The target is a DUF302 domain-containing protein from Thiohalobacter.

Target sequence: MDDDITSVKDSFVSALEGRNYTIVNILDVQRALENRGIEAEPIVLVEFINLSKAYLVTTSDKRFELFAPLRAAIFGEQDGVRLLILRPKFIGDTLGQEHLSDPARAVLKEFDRDLRDVAETVRNGGF

Starting minibinder sequence: MSEEEKRLSVGNVTVYADEEGNIRIKTSGGANPALALVLALIFVELISEDPETVAYVYRLASKFAEKNSGEAFRLVDIKR

The predicted pose of the binder on its target:
Amino acid sequence: MDDDITSVKDSFVSALEGRNYTIVNILDVQRALENRGIEAEPIVLVEFINLSKAYLVTTSDKRFELFAPLRAAIFGEQDGVRLLILRPKFIGDTLGQEHLSDPARAVLKEFDRDLRDVAETVRNGGF
Amino acid sequence: MSEEEKRLSVGNVTVYADEEGNIRIKTSGGANPALALVLALIFVELISEDPETVAYVYRLASKFAEKNSGEAFRLVDIKR
Repeated sequence: MDDDITSVKDSFVSALEGRNYTIVNILDVQRALENRGIEAEPIVLVEFINLSKAYLVTTSDKRFELFAPLRAAIFGEQDGVRLLILRPKFIGDTLGQEHLSDPARAVLKEFDRDLRDVAETVRNGGF
Repeated sequence: MSEEEKRLSVGNVTVYADEEGNIRIKTSGGANPALALVLALIFVELISEDPETVAYVYRLASKFAEKNSGEAFRLVDIKR
């Protein structure tokens, strides 16, 4: 794993854990490809969740289980690192939130706000 | 018989391999391309276990986000 990618991944993970998210999985896709003899540019996938809050959402509307855990990708680029985060707001807008309880709706907003704040933390992490 | 499309309903999303094995995503009937990409991410990662296809779909999502950041994806570029 590239040093710049490792630094961004560590910052992203630290910011998530500081907001009570648990890391479910980290997948080094470049390594997986290279193990198959395929040269690849760096991609690291990060899956994460706040389980108790996600449970509020999925017990309100089970369709949201398909989109758990929350997902991000970190790409190595020629001149830097790219962080791509799937937005909880998009999931809520797509499925509709009319069947969610008020607490579940608040959780979706909180998830999306948290990921905005995490992204800013990573962007501001000394670079 | 045309296989193309009795899929004139709103929101149809098709993920398929073309004759050369490339994964393609098509939308019709007003389907949301962002939703298509999100579903592709979920299915490829969970089902295929093919890291080449996973890498392809995630890179496609990255390119989509360059033009459409703030819809389905939040994109952050961090310079050296």

All structures and outcomes here are a model's predictions, and none has been measured in a laboratory.

## Trial 1: E45H + Y58D

The starting design is the first incumbent, the design to beat. On its first helix, E45 forms a salt bridge with target R71, close to the like-charged target E47. On its second, Y58 rests against target L45, A73 and F75.

Predicted affinity is far lower, and the model cannot place the variant reliably. Replacing an aromatic ring with a charge on a hydrophobic patch is a likely cause, though E45H may contribute.

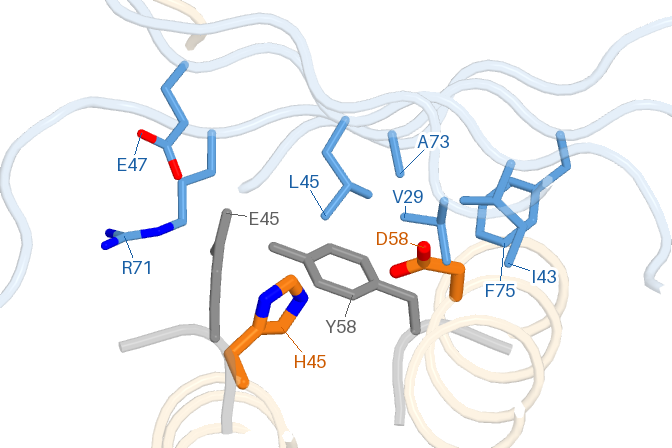
Y58D and E45H, overlaid on the earlier pose near target L45, R71 and F75, with old side chains gray, new ones orange and target residues blue. Throughout, dashed lines are the polar contacts of just the one model drawn; the discussion ignores those that don't recur across predictions.

## Trial 2: L35H + A55P + A72I + R74V

Binder L35 touches target T94, A55 grazes target V29, L33 and I43, and loop residue A72 meets target R87 and F90. R74, on the binder's last strand, pairs its backbone with target I85 and bridges to target D112.

The variant underperforms in silico. H35 and I72 keep their partners and P55 packs more closely, but V74 gives up the salt bridge, and binder Y58 leaves target F75. Proline may strain the helix, although no cause is isolated.

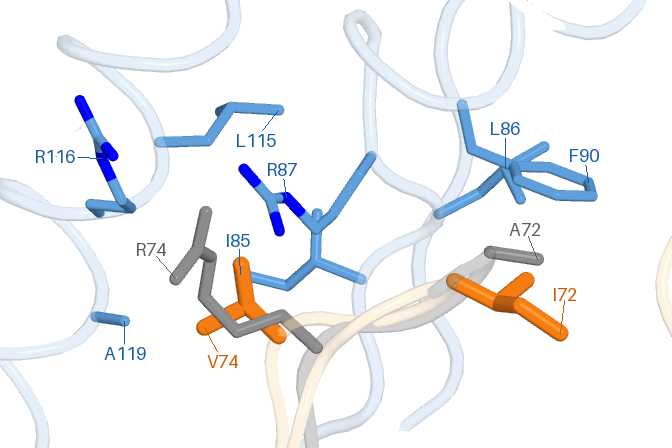
R74V and A72I beside target I85, R87, F90 and R116.

## Trial 3: E71Q + D77I

Binder E71 lies against target F90, while D77, on the last strand, makes a salt bridge with target R82.

Predicted affinity increases, and this becomes the incumbent. Q71 only brushes the target, and I77 packs against target R82. Isoleucine suits a β-strand better than aspartate, which may outweigh the lost bridge, but removing the charge at 71 could also help.

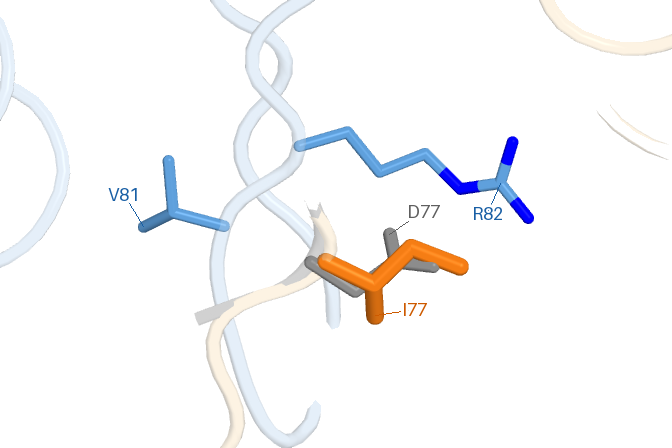
D77I next to target V81 and R82.

## Trial 4: L46K + V54L

Both binder residues sit on helices and make only glancing contact, L46 with target L66 and V54 with target L45.

The modelled interface improves, so both substitutions are kept. K46 hydrogen-bonds to the backbone of target E65, L66 and A68, and the longer L54 reaches target L45. Lysine suits exposed carbonyls at a helix end and leucine suits a hydrophobic patch, so either could explain the gain.

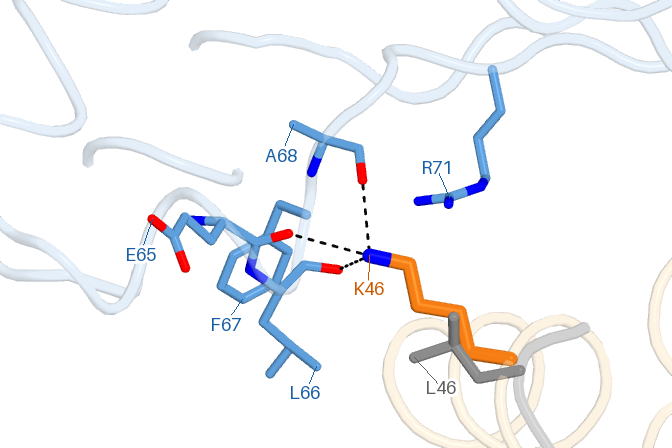
L46K with target E65, L66, A68 and R71.

## Trial 5: I42V + Q71K + R74F + K79R

Binder I42 contacts target L66 and F67, Q71 is scarcely engaged, and K79 bridges to target D79. R74 bridges to target D112 but sits near the positive target R87.

Predicted affinity is essentially unchanged, and the incumbent stays. F74 spreads across target I85, R87, D112, L115 and R116, while the other three keep their partners. The new packing may simply offset the lost bridge.

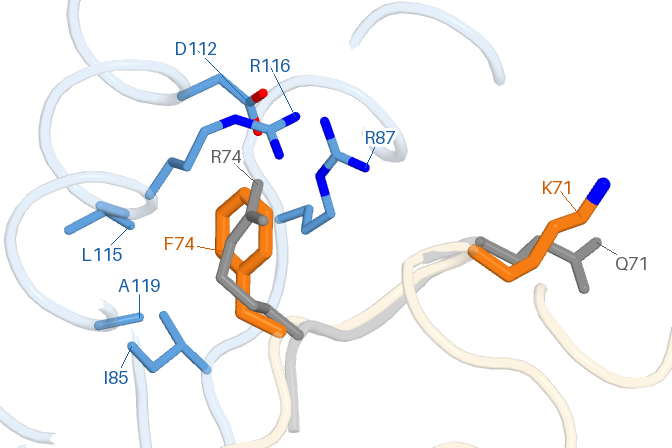
R74F and Q71K near target I85, R87, L115 and R116.

## Trial 6: F73I + V76A

Both sit on the binder's last strand. F73 covers target L84 and L86, and V76 pairs its backbone with target L83 while touching L83, A119 and R123.

The modelled interaction gets much weaker. I73 no longer reaches target L86, and A76 loses target A119 and R123. The backbone pairing at 76 survives, which suggests that the strand also needs hydrophobic bulk.

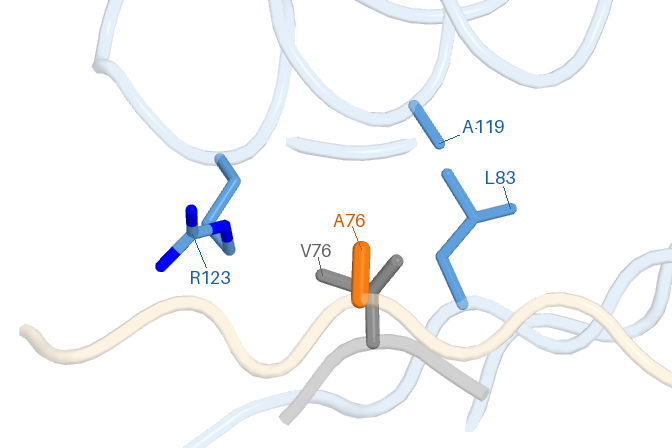
V76A facing target L83, A119 and R123.

## Trial 7: V38T + E52V + R59Q + A61L

Binder V38 nestles among target F67, L86 and F90, and R59 hydrogen-bonds to the backbone of target E41 and P42. E52 and A61 hardly reach the target.

Predicted affinity decreases. V52 gains target L33, L61 adds little, and Q59 loses the hydrogen bonds. T38 keeps its neighbours but brings a hydroxyl into a nonpolar site, a plausible cost among several changes.

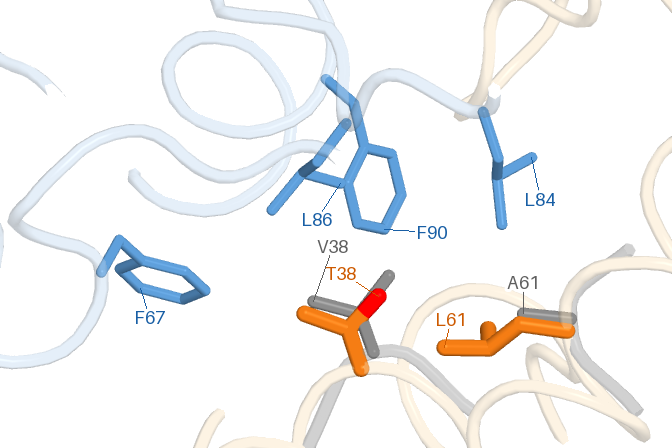
V38T and A61L near target F67, L84, L86 and F90.

## Trial 8: G11N + S69P + R74F + I78L

Binder loop residues G11 and S69 have no stable contact. R74 still bridges to target D112, and I78 touches target V8 while pairing with target V81.

This variant outperforms the incumbent in silico and replaces it. N11 hydrogen-bonds to the backbone of target T94, F74 packs broadly again, and L78 adds target R123 and F127. P69 makes no lasting contact but may stiffen its loop. R74F was also part of the neutral trial 5, so the credit stays with the group.

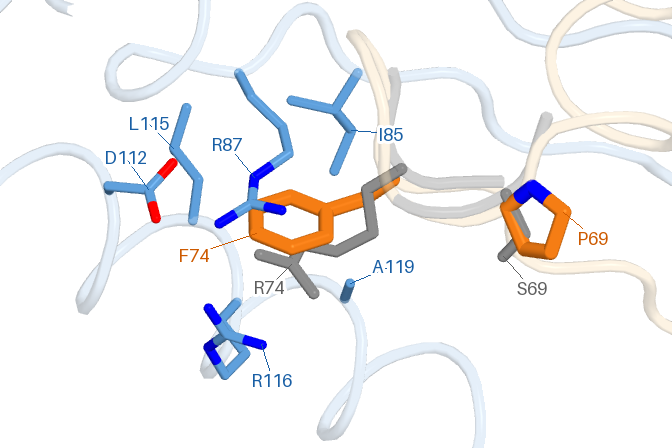
R74F and S69P, with target I85, R87, L115 and R116.

## Trial 9: E49K + S62E

Binder E49 is in a loop without a regular partner. S62, on the second helix, touches target F75 and hydrogen-bonds to target R82.

The modelled interface holds level, and neither substitution is kept. K49 remains unengaged. E62 forms a salt bridge with target R82 but lies near the negative target E77, so attraction and repulsion may cancel.

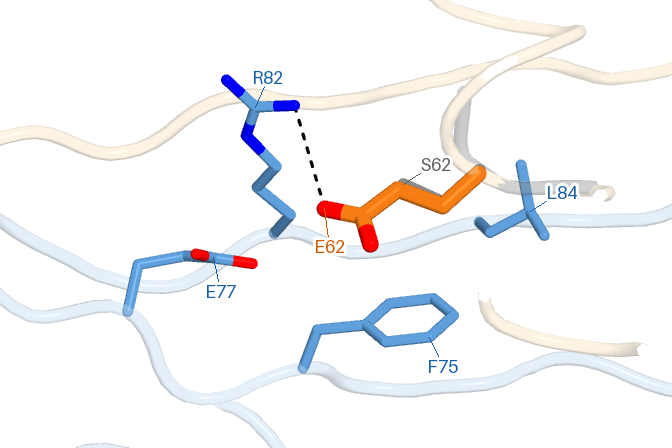
S62E among target F75, E77 and R82.

## Trial 10: E52L + E66S + A72W + V76K

Binder E52 skims target L33, and E66 bridges to target R82. A72 pairs its backbone with target R87, and V76 with target L83.

Predicted affinity is lower. L52 gains packing, but S66 loses its bridge. W72 moves onto target L84, I85 and L86, as binder F73 loses L84 and L86, and K76 now meets target E77, D79 and R82. The strand appears to slip out of register, perhaps because lysine suits the old valine site poorly.

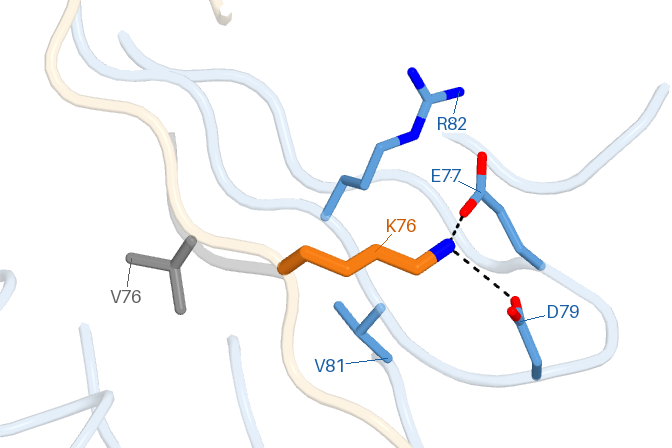
V76K near target E77, D79 and R82, with the old binder overlaid on the new pose.

## Trial 11: L54M + R80L

Binder L54 contacts target L45. The terminal R80 bridges to target D4, pairs its backbone with target D79 and leans on target F127.

The modelled interface deteriorates. M54 keeps target L45 and adds L27, whereas L80 nearly lets go of the target, and binder G70 and A72 lose their bonds to target R87. Arginine probably helps secure the strand's end in this acidic corner.

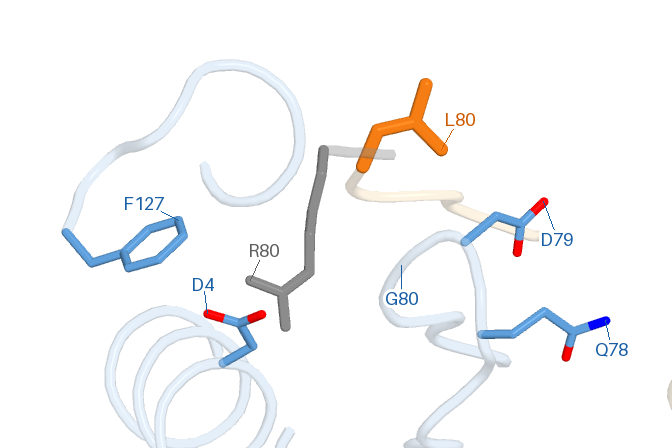
R80L near target D4, D79 and F127.

## Trial 12: E45Y + P51I + L75I + V76D

Binder E45 bridges to target R71, and P51 touches target L33 and R36. On the last strand, L75 rests on target L84, and V76 on target L83, A119 and R123.

Predicted affinity decreases sharply. Y45 and I51 both find packing partners, but I75 takes over the pairing with target I85, and D76 turns toward target R82. The register again seems to shift when a charge replaces valine at 76, though other substitutions accompany it.

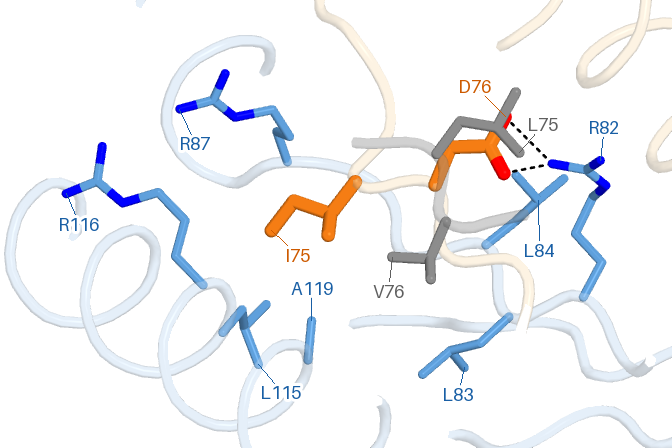
L75I and V76D near target R82, L84 and R116, with the old binder overlaid on the new pose.

## Trial 13: V76Y + L78M

Binder V76 faces target L83, A119 and R123, and L78 faces target V8, R123 and F127.

The variant matches the incumbent in silico without displacing it. Both backbone pairings persist, with Y76 lying on target A119, E120 and R123, and M78 on target V81, L83, V122 and R123. This face seems to accept large, uncharged side chains of different shapes.

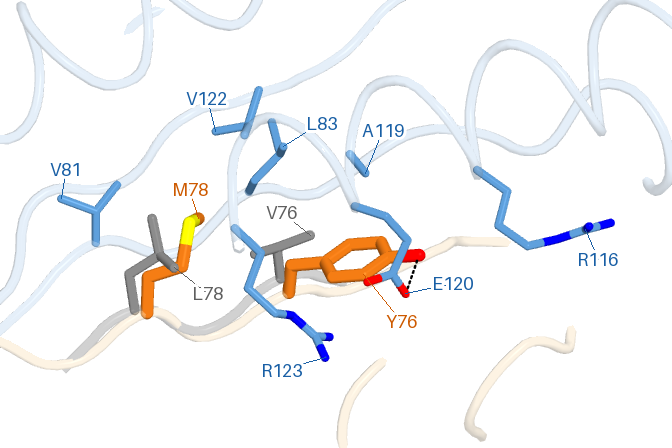
L78M and V76Y against target L83, A119, V122 and R123.

## Trial 14: E45P + L78A

Binder E45 supplies the salt bridge to target R71, and L78 packs near the end of the last strand.

Predicted affinity stays about the same, so the incumbent stands. P45 has no stable contact, and binder K46 loses its hydrogen bonds to the target backbone. A78 retains its pairing and touches target F127. The contacts do not explain why these losses cost so little.

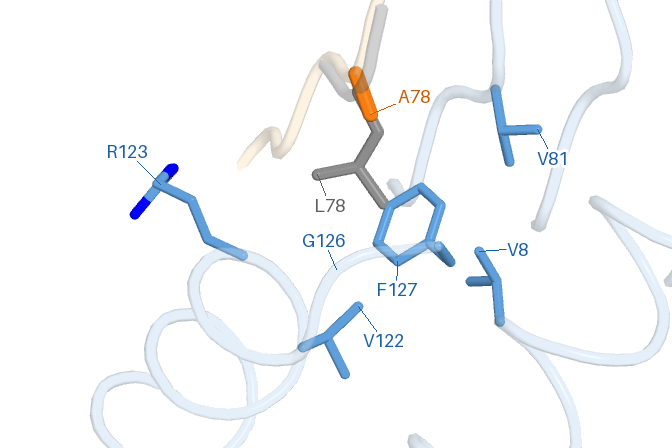
L78A near target V8, R123 and F127.

## Trial 15: I42V + E45S

On the binder's first helix, I42 touches target L66 and F67, and E45 lies near target R71 and E47.

The modelled interaction is about as strong as before, and nothing is carried forward. V42 keeps only target F67, and S45 just grazes target R71. The bridge looks dispensable, perhaps because repulsion from target E47 offsets it.

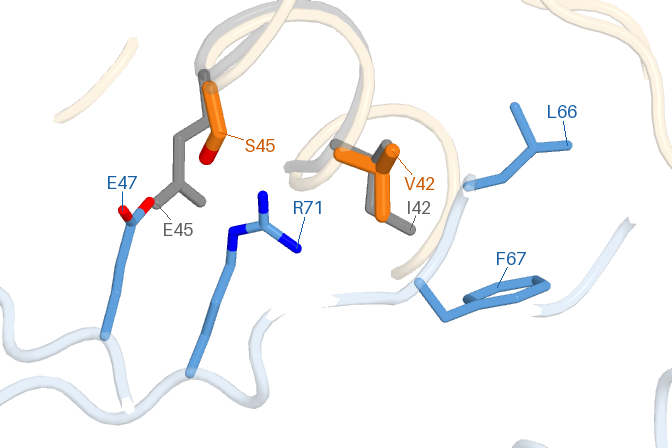
I42V and E45S beside target E47, L66, F67 and R71.

## Trial 16: R59A + F73W

Binder R59 hydrogen-bonds to the backbone of target E41 and P42, and F73 covers target L84, I85 and L86.

There is no clear change in predicted affinity, and the incumbent remains. W73 covers the same residues, so another aromatic ring appears to fit. A59 loses the hydrogen bonds, which are either unimportant or compensated by the tryptophan.

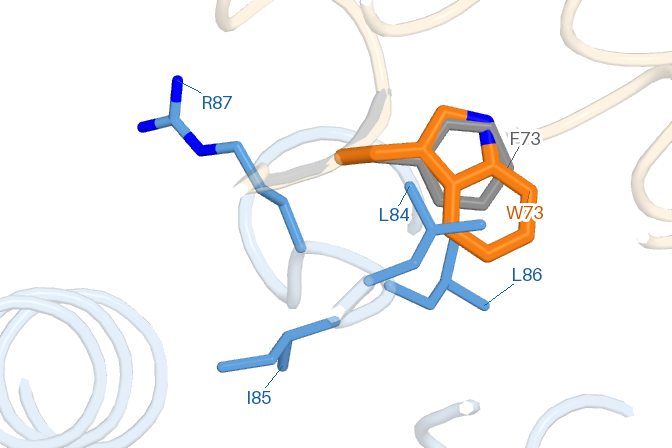
F73W over target L84, I85, L86 and R87.

## Trial 17: L8H + N11L

Binder L8, on the first strand, touches target L66, and N11 hydrogen-bonds to the backbone of target T94.

The variant underperforms the incumbent in silico. Neither new residue holds a contact. The likely reason is mismatched chemistry: histidine is a more polar partner for a leucine, and a leucine side chain cannot make asparagine's hydrogen bond.

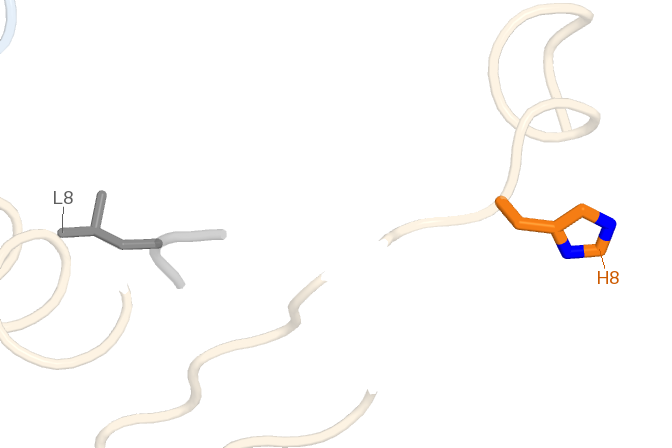
L8H, with the old binder overlaid on the new pose and no target residue near enough to draw.

## Trial 18: L35M + R59K

Binder L35 sits against target F90 and T94, while R59 contacts target E41, P42 and F75.

The modelled interaction gets weaker. M35 loses target F90, and K59 trades its backbone hydrogen bonds and packing for a salt bridge with target E41. Since alanine at 59 was tolerated alongside F73W, L35M is the likelier cause, though it is not isolated.

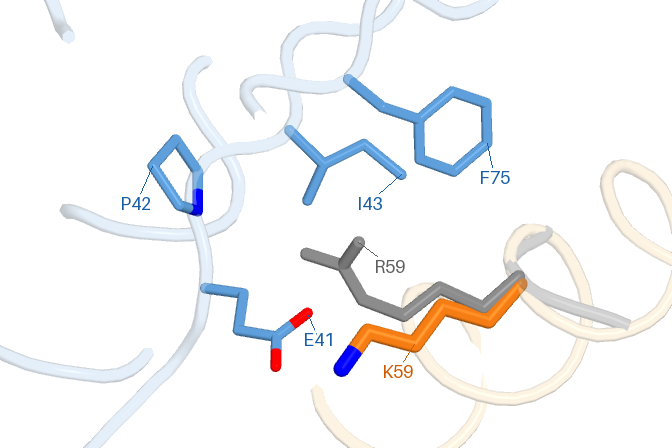
R59K near target E41, P42 and F75.

## What the target wants

The best design comes from trial 8 and carries G11N + L46K + V54L + S69P + E71Q + R74F + D77I + I78L. Its interface is confidently modelled, and its predicted affinity is far higher than the starting design's.

Final sequence: MSEEEKRLSVNNVTVYADEEGNIRIKTSGGANPALALVLALIFVEKISEDPETLAYVYRLASKFAEKNPGQAFFLVILKR

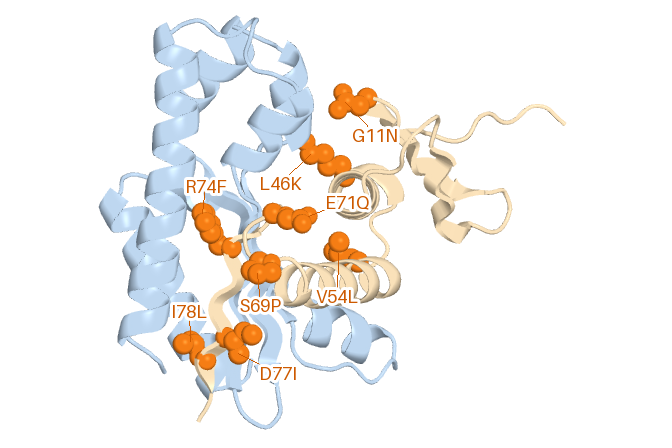
The final complex, with the target pale blue, the binder pale orange and side chains that differ from the start as orange spheres.

The predictions favor a binder strand paired in register with target V81 to R87. Along it, they favor an aromatic residue at binder position 73, valine or tyrosine at 76, and arginine at 80 near target D4 and D79. Phenylalanine at 74 and isoleucine at 77 belong to improved combinations, while 78 tolerates several nonpolar sizes.

Elsewhere on the binder, they favor nonpolar L35 and V38 against target F90, Y58 and L54 against target L45, L8 against target L66, and N11 reaching the backbone of target T94. Binder position 45 does not appear to need its salt bridge.

The changes to avoid, all inferred from combined substitutions, are a charge or alanine at binder position 76, aspartate at 58, and polar replacements at 8, 35 or 38. Extra contacts count for little in these predictions when the strand loses its register.